# Redesigning a nanobody against a Vibrio MmcQ/YjbR protein

The target is an MmcQ/YjbR family DNA-binding protein from an unclassified Vibrio.

Target sequence: DALVFKGKGKMFAISAERGGREYVSVKVKPEDGEVLTSQFIDITPGYHLNKRHWVTVYFNGDAEDGLIQDLCERSYDLVVAKLPKAQRTLLGH

Starting nanobody, numbered sequentially: QVQLVESVGGLVQPGDSLRLSCAASGPTSDIKGVAWFRQVPGKEREFVSHILTSGKTNYADSVEGRFTISRDSAKRTVYLQMNTLAPEDTAAYYCAASYFAFEVMDDAEDFASWGQGTLVTVSS

Structure prediction before any mutation:
Amino acid sequence: DALVFKGKGKMFAISAERGGREYVSVKVKPEDGEVLTSQFIDITPGYHLNKRHWVTVYFNGDAEDGLIQDLCERSYDLVVAKLPKAQRTLLGH
Amino acid sequence: QVQLVESVGGLVQPGDSLRLSCAASGPTSDIKGVAWFRQVPGKEREFVSHILTSGKTNYADSVEGRFTISRDSAKRTVYLQMNTLAPEDTAAYYCAASYFAFEVMDDAEDFASWGQGTLVTVSS
């Protein structure tokens, strides 16, 4: 079963398992996604998600935990930046 | 890969009704919901409605009360009944499939699987 993580009602991360491997999917700028998927074996275009705007990062692979944490934070920021200004103020960003 | 095919749209008059269908084929058992979006040339895709396999529905404010989304799981088809159509409803309509059971799937950037689109024109 997938765990969905939300910022002000918008999905920014999904955690699940596929083929016995745990992963987290996060939203990215398309140009960053292209770089990540080209440079890391265990970062792929988003599984079951838009392939330009999401990547899937498998744990215990060639992406270190610090990168994974950073990508989650970037995804949250991307999602919050798309909200109307009033709503962004409520989140306290 | 899941394939989604929208029914043929049409040219209608203001006040008319039109029903669109979105037929899914391929590995559909993982689908958790279907959404409709629409797009006017030069603009981004706009959320219209979605339905989850649980039966929960949501509508954009601009269509609530006029449009109804429903599904027929036996036929693997989702319908959009569009009543009281107005010129501002003119757009290309797209269905999209979601693999996550999530209350509100209103961001086109979150969908992996899309139909080819069908044109609905409401004369002015």
């Amino acid at each position: 079963d997938a765990l969905v993580f939300k910022g002000k009602g918008k999905m920014f991360a999904i955690s699940a398992e596929r083929g016995g491997r745990e992963y987290v999917s996060v939203k990215v700028k398309p140009e960053d996604g292209e770089v990540l998927t080209s440079q890391f074996i265990d970062i792929t275009p988003g599984y079951h998600l838009n392939k330009r705007h999401w990547v899937t990062v498998y744990f215990n692979g060639d992406a270190e935990d610090g990168l994974i944490q950073d990508l989650c934070e970037r995804s949250y920021d991307l999602v919050v930046a798309k909200l109307p200004k009033a709503q962004r103020t409520l989140l306290g960003h | 890969q899941v394939q989604l095919v929208e029914s043929v749209g049409g040219l209608v008059q203001p006040g008319d009704s039109l029903r669109l269908s979105c037929a899914a084929s391929g590995p559909t058992s993982d689908i958790k919901g279907v959404a409709w979006f629409r797009q006017v040339p030069g603009k981004e895709r706009e959320f219209v409605s979605h339905i989850l396999t649980s039966g929960k529905t949501n509508y954009a404010d601009s269509v609530e009360g006029r449009f109804t989304i429903s599904r027929d799981s036996a036929k693997r088809t989702v319908y959009l009944q569009m009543n009281t159509l107005a010129p501002e409803d003119t757009a290309a309509y797209y269905c999209a499939a979601s693999y996550f059971a999530f209350e509100v799937m209103d961001d086109a950037e979150d969908f992996a699987s899309w139909g080819q689109g069908t044109l609905v024109t409401v004369s002015s």

All structures and binding effects here are computed rather than measured, and they may be mistaken.

## Design 1

Problem: In the binder's CDR3 loop, Phe100 rests against target Ala2, Ile14, His48 and Leu49, while Phe111 grazes target Leu49 and Asn50. Binder Asp110 touches target Met11 and Trp54, hydrogen-bonds to that tryptophan and forms a salt bridge with target Lys27. What happens with Phe100 to Ile, Asp110 to Asn and Phe111 to Asn?

Solution: Predicted affinity falls sharply, so the starting nanobody remains the incumbent, the best design so far. No reliable complex emerges. Losing two rings and a charge together may remove too much.

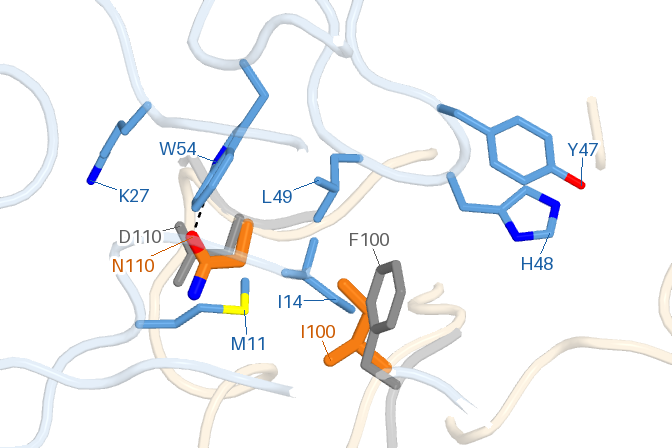
Phe100 to Ile and Asp110 to Asn, with old side chains gray, new ones orange, and target residues including Ile14, Lys27 and Trp54 blue. Throughout, dashed lines are the polar contacts of just the one model drawn; the text goes by what most predictions agree on, which may be fewer bonds.

## Design 2

Problem: Binder Tyr99 leans on target His48, which Phe100 also touches, and binder Asp107 pairs with target Lys27 and Lys82. How do Tyr99 to Phe, Phe100 to Tyr and Asp107 to Glu fare?

Solution: Predicted affinity is about level, and the incumbent stays. Both rings keep their contacts, Tyr100 adds a hydrogen bond to the backbone of target Tyr47, and Glu107 switches to target Lys10. Conserving rings and charge seems to preserve the fit.

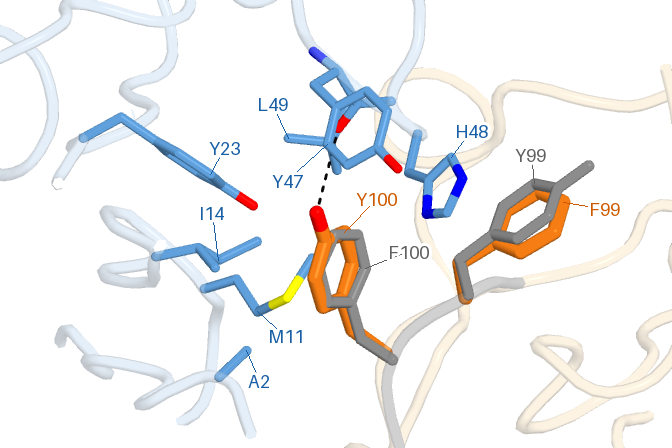
Phe100 to Tyr and Tyr99 to Phe near target Ile14, Tyr47 and His48.

## Design 3

Problem: Binder Glu109 lies against target Lys27 and His53, pairs with Lys27 and Lys82, and makes a backbone hydrogen bond to Trp54. What if Glu109 to Asp joins Tyr99 to Phe, beside target His48?

Solution: The design is predicted to bind about as well, and neither replacement is kept. Asp109 loses Lys27 but retains its other partners, while binder Phe102 leaves target Lys6. The shorter acid appears adequate.

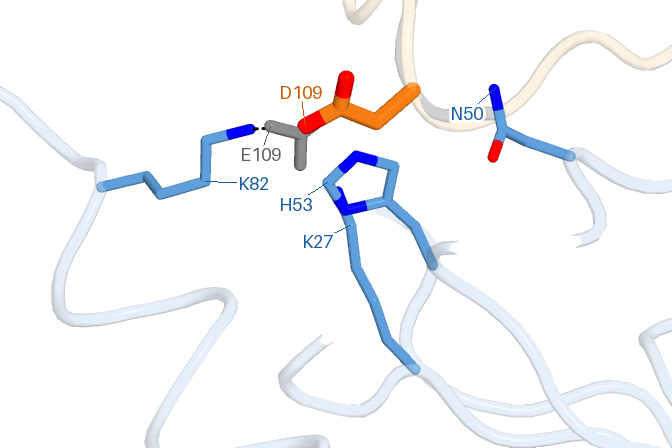
Glu109 to Asp near target Lys27, His53 and Lys82.

## Design 4

Problem: Binder Asp110 bonds with target Lys27 and Trp54, whereas Phe111 hardly reaches the target. What follows from Asp110 to Phe and Phe111 to Thr?

Solution: This design is predicted to bind far worse and is dropped. Its placement is uncertain, but a phenyl ring cannot supply the aspartate's salt bridge or hydrogen bond, a plausible cost.

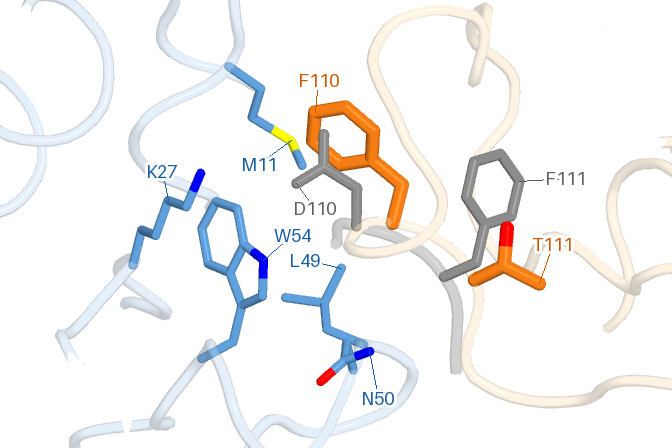
Asp110 to Phe and Phe111 to Thr near target Lys27, Asn50 and Trp54.

## Design 5

Problem: Asp110 to Glu lengthens the binder acid facing target Met11, Lys27 and Trp54. Phe111 to Trp enlarges the ring brushing target Leu49 and Asn50. How does the pair do?

Solution: Predicted affinity falls, and the incumbent stands. Glu110 keeps Met11 but trades Lys27 and Trp54 for target Lys10. Trp111 only skims Asn50, and binder Ala112 loses target His48. Length, as well as charge, probably matters at 110.

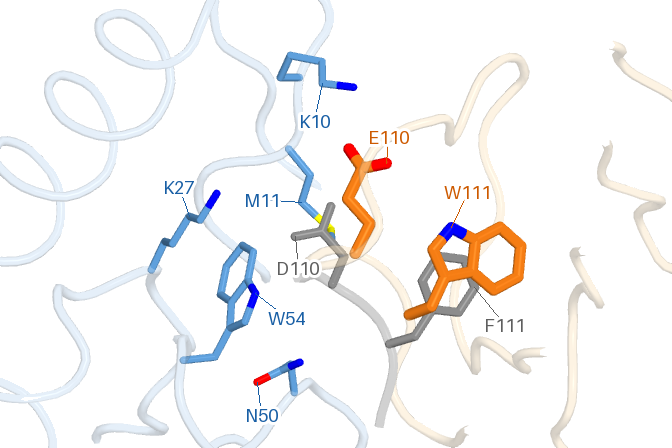
Asp110 to Glu and Phe111 to Trp near target Lys10, Lys27 and Trp54.

## Design 6

Problem: Binder Ala112 nestles against target His48 and Leu49, while Asp110 holds target Lys27 and Trp54. What do Asp110 to His and Ala112 to Tyr do?

Solution: Predicted affinity falls steeply, and both are discarded. With no dependable structure, the lost charge and the added bulk both remain suspects.

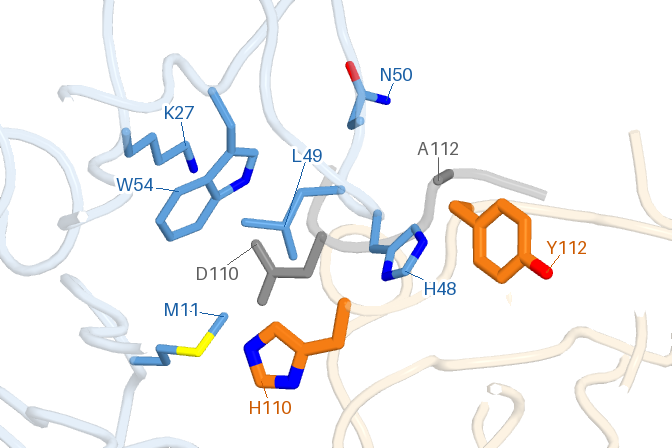
Asp110 to His and Ala112 to Tyr near target Lys27, His48 and Trp54.

## Design 7

Problem: Target His48 supports binder Tyr99 and is faintly touched by Asp30 in CDR1. Binder Phe111 skims target Leu49 and Asn50. What comes of Asp30 to Tyr, Tyr99 to Asn and Phe111 to Tyr?

Solution: The trio is predicted to bind much worse than the incumbent. It cannot be placed reliably, so losing the ring against His48 is only a possible explanation.

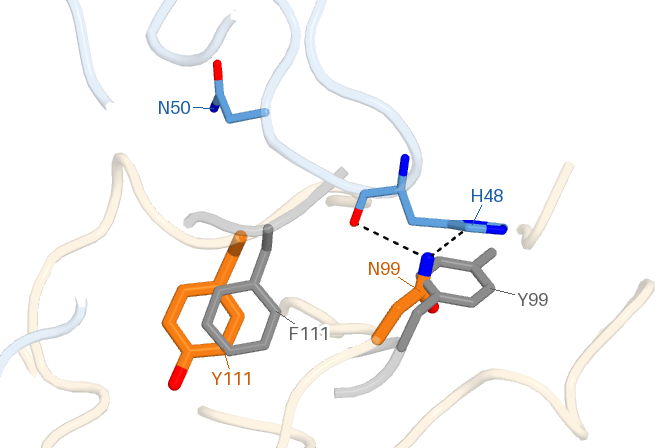
Tyr99 to Asn and Phe111 to Tyr near target His48 and Asn50.

## Design 8

Problem: Binder Tyr99 and Ala112 share target His48, and binder Glu109 pairs with target Lys27 and Lys82. How about Tyr99 to Glu, Glu109 to Asp and Ala112 to Val?

Solution: A large fall in predicted affinity leaves the incumbent in place. No trustworthy complex is found. Since Asp109 is tolerated in Design 3, suspicion rests on positions 99 and 112.

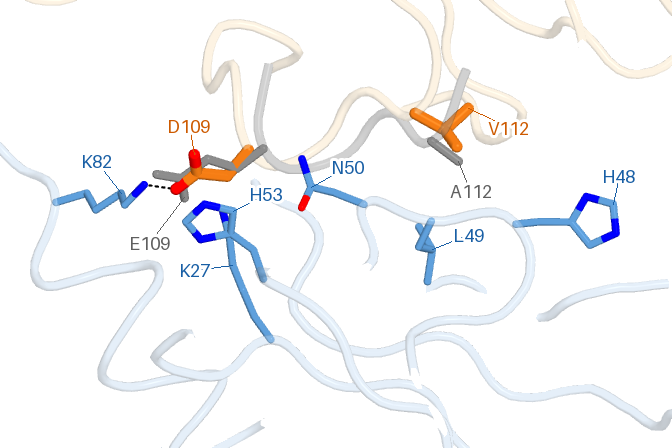
Glu109 to Asp and Ala112 to Val near target Lys27, His48 and Lys82.

## Design 9

Problem: Binder Asp110 sits by target Met11, Lys27 and Trp54, and Ala112 by target His48 and Leu49. What is the effect of Asp110 to Tyr with Ala112 to Ile?

Solution: The design is predicted to bind far worse and is set aside. Its binding mode is unresolved, though removing an acid and crowding two small sites could both contribute.

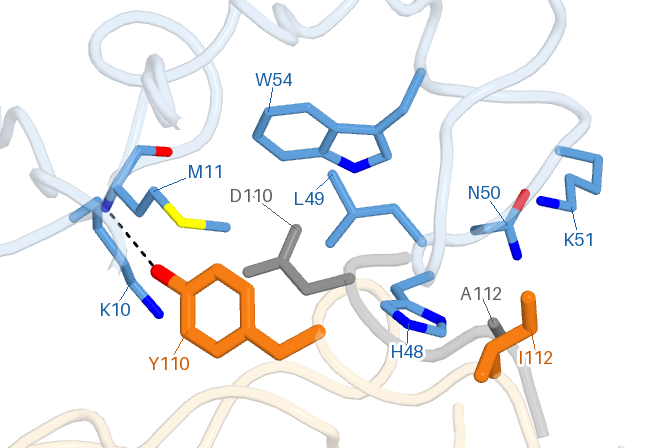
Asp110 to Tyr and Ala112 to Ile near target Met11, Leu49 and Trp54.

## Design 10

Problem: Binder Asp107 and Asp110 both pair with target Lys27, and Asp107 also reaches target Lys82. What happens when Asp107 to Asn and Asp110 to Asn remove their charges at similar size?

Solution: Predicted affinity falls, so the acids stay. Asn107 scarcely meets Lys27, and Asn110 keeps only target Met11. The vanished salt bridges suggest that shape alone is insufficient here.

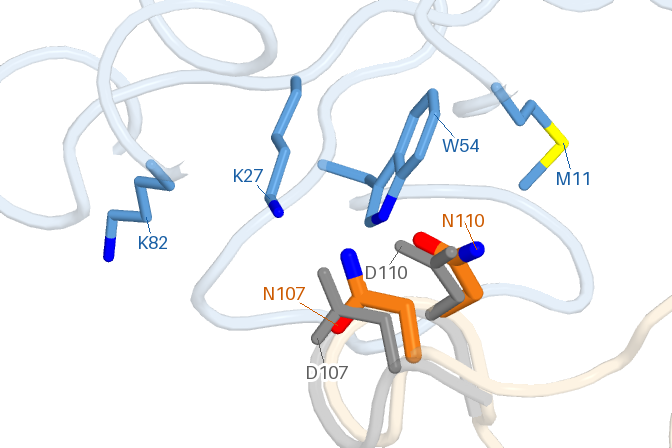
Asp110 to Asn and Asp107 to Asn near target Lys27, Trp54 and Lys82.

## Design 11

Problem: Binder Lys56, in CDR2, and Val104, in CDR3, have no lasting target contact, while Glu109 pairs with target Lys27 and Lys82. What do Lys56 to Ser, Val104 to Glu and Glu109 to Asp bring?

Solution: Predicted affinity rises, making this the incumbent. Glu104 lies against target Lys6 and forms a salt bridge with it, Asp109 lets go of Lys27, and Ser56 stays clear. Binder Phe102 exchanges Lys6 for target Ala2 and Ile14, and binder Asp110 gains a backbone-to-backbone hydrogen bond with target Asn50. The new charge pair is a likely contributor, although it is not tested alone.

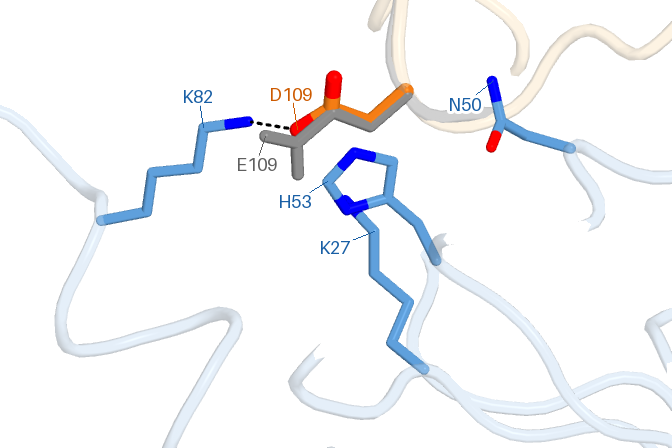
Glu109 to Asp near target Lys27, Asn50, His53 and Lys82.

## Design 12

Problem: Binder Tyr99 touches target His48, and Asp109 engages target His53, Trp54 and Lys82. Where do Tyr99 to Thr and Asp109 to Ala lead?

Solution: The pair is predicted to bind much worse and is not kept. Thr99 still touches His48. Ala109 gains a backbone bond with target Asn50 but lacks the Lys82 salt bridge, and binder Asp110 loses Asn50 and Trp54. The acid at 109 may help position its neighbor.

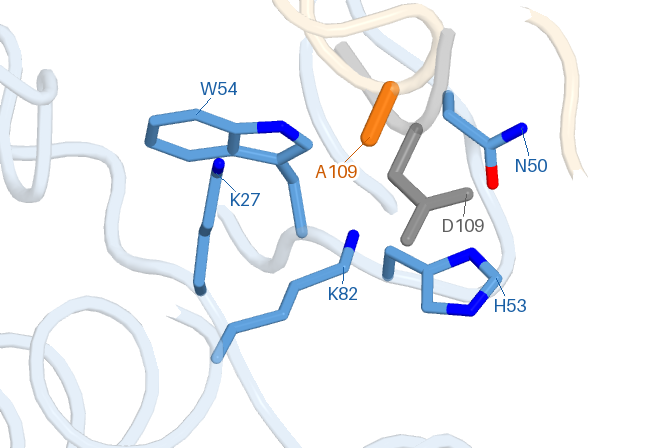
Asp109 to Ala near target Asn50, Trp54 and Lys82.

## Design 13

Problem: Neither binder Thr53, in CDR2, nor Glu103, in CDR3, consistently touches the target. Do Thr53 to Leu and Glu103 to Asp matter?

Solution: The design is predicted to bind better and becomes the incumbent. Neither new residue makes a steady contact, so the contacts do not explain the gain.

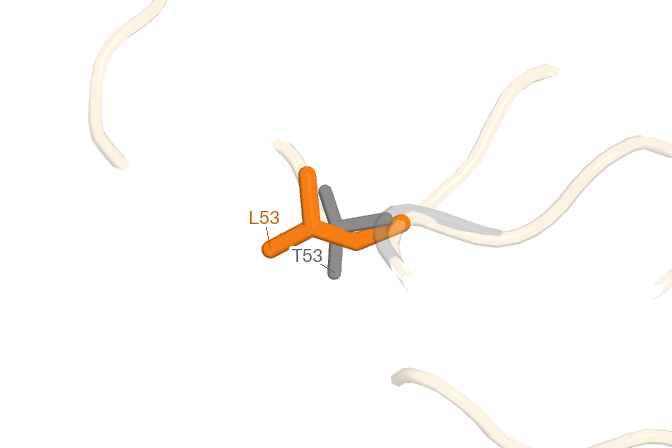
Thr53 to Leu, with no target residue close enough to draw.

## Design 14

Problem: Binder Ala101 has no regular target partner, and Met105 rests on target Met11. What results from Ala101 to Gly and Met105 to Phe?

Solution: Predicted affinity rises, and both replacements join the incumbent. Phe105 spans target Met11 and Leu49, while binder Phe102 gives up Met11. The ring may cover this hydrophobic surface better. Gly101 makes no steady contact but could help the loop adjust.

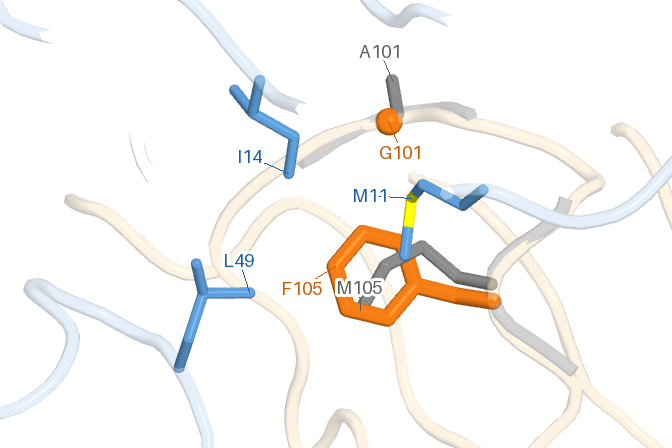
Met105 to Phe and Ala101 to Gly near target Met11, Ile14 and Leu49.

## Design 15

Problem: Binder Asp110 now contacts target Met11, Lys27, Asn50 and Trp54, and Ala112 touches target Leu49. How does this loop take Asp110 to Tyr and Ala112 to His?

Solution: Predicted affinity falls a long way, and the incumbent holds. Tyr110 hydrogen-bonds to the Met11 backbone, His112 adds target His48 and Lys51, and binder Asp109 picks up Lys27. These additions apparently cannot replace the salt bridge and Trp54 hydrogen bond lost at 110.

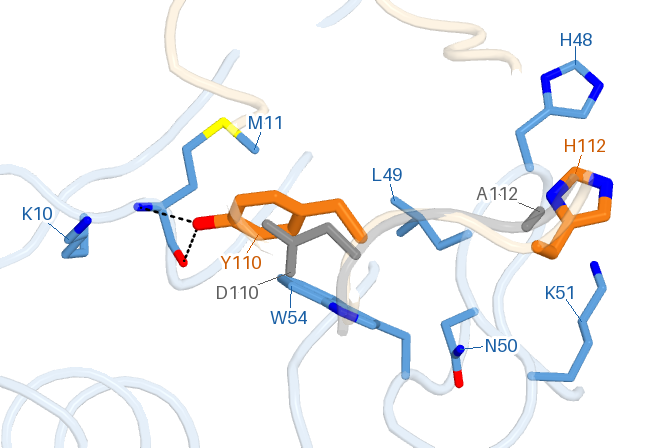
Asp110 to Tyr and Ala112 to His near target Met11, His48, Lys51 and Trp54.

## Design 16

Problem: Binder Glu104 pairs with target Lys6, and Asp110 with target Lys27. What about Glu104 to Asp with Asp110 to Trp?

Solution: This is predicted to bind far worse than the incumbent. Asp104 shifts to target Lys10 and the Met11 backbone. Trp110 spreads over target Met11, Ile14, Leu49 and Trp54, binder Phe105 loses Leu49, and Lys27 passes to binder Asp109. Extra packing seems a poor substitute for the aspartate's polar bonds.

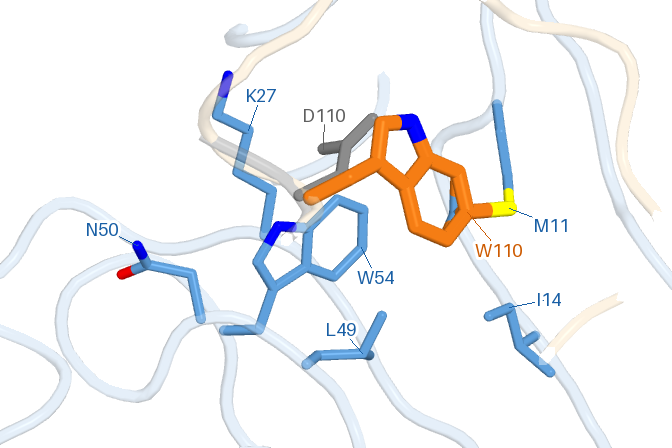
Asp110 to Trp near target Met11, Ile14, Leu49 and Trp54.

## Design 17

Problem: Binder Tyr99 lies on target His48, while Asp109 meets target His53, Trp54 and Lys82. What changes with Tyr99 to Asn and Asp109 to Glu?

Solution: Predicted affinity falls, and neither is adopted. Asn99 retains His48, and Glu109 regains target Lys27 but loses the Trp54 bond. Binder Phe102 and Asp103 engage target Lys6, and Phe102 abandons target Ala2, Val4 and Ile14. That lost hydrophobic packing may outweigh the new polar contacts.

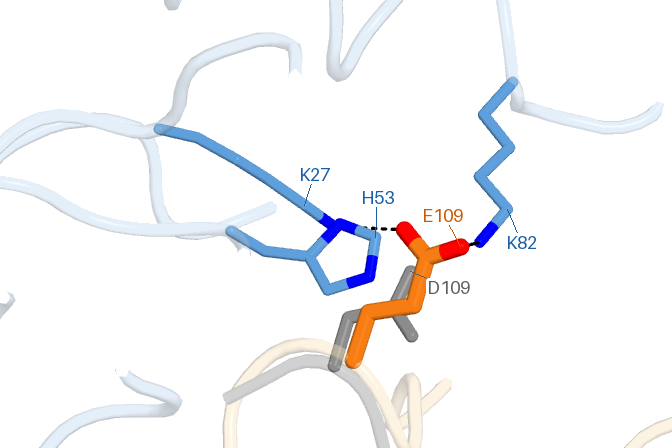
Asp109 to Glu near target Lys27, His53 and Lys82.

## Design 18

Problem: Binder Phe102 covers target Ala2, Val4 and Ile14, and Asp110 bonds with target Lys27, Asn50 and Trp54. How do Phe102 to Gln and Asp110 to Glu perform?

Solution: The design is predicted to bind much worse, so the incumbent remains. Gln102 merely brushes target Lys6 and Met11, and Glu110 keeps only Met11. Binder Glu104 loses Lys6 and Phe105 loses Met11, although Asp109 gains Lys27. Disturbing a hydrophobic and a polar anchor together probably loosens the loop.

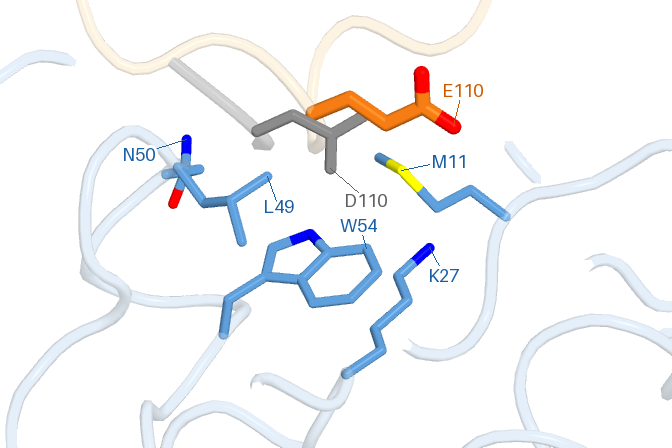
Asp110 to Glu near target Met11, Lys27 and Trp54.

## What this target wants

The overall best is Design 14, predicted to bind far better than the start. It carries Thr53 to Leu, Lys56 to Ser, Ala101 to Gly, Glu103 to Asp, Val104 to Glu, Met105 to Phe and Glu109 to Asp.

Final sequence: QVQLVESVGGLVQPGDSLRLSCAASGPTSDIKGVAWFRQVPGKEREFVSHILLSGSTNYADSVEGRFTISRDSAKRTVYLQMNTLAPEDTAAYYCAASYFGFDEFDDADDFASWGQGTLVTVSS

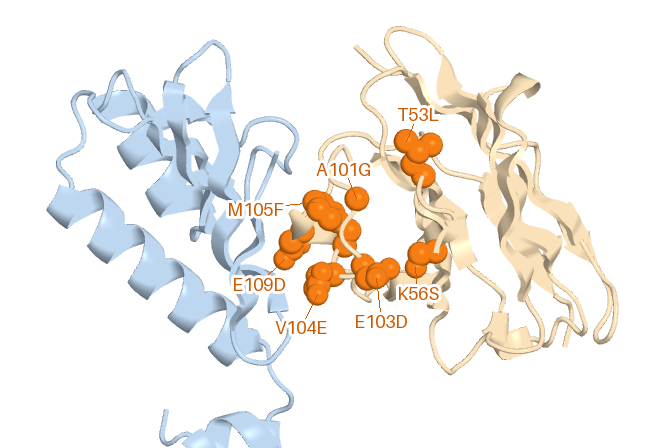
The whole final complex, with the target pale blue, the binder pale orange and side chains that differ from the start as orange spheres.

The predictions favor a CDR3 that combines aromatic rings with well-placed acids. Binder Phe100, Phe102 and Phe105 cover the hydrophobic surface formed by target Ala2, Val4, Met11, Ile14 and Leu49, with Tyr apparently acceptable at 100. Position 99 favors Tyr or Phe against target His48.

The acids answer the target's lysines: binder Glu104 meets Lys6, Asp106 meets Lys10, and Asp107, Asp109 and Asp110 share Lys27 and Lys82 between them. Position 110 looks especially demanding, probably because a short acid can reach target Lys27 while hydrogen-bonding to Trp54. Every design replacing it is predicted to bind worse, even with Glu or Asn.

The predictions also discourage neutralizing the acids at 107 and 109, removing the rings, replacing Phe111 or enlarging Ala112. Those replacements all come in combinations, so individual blame is uncertain. Added contacts do not by themselves raise predicted affinity: the favored designs keep the existing anchors and make changes around them.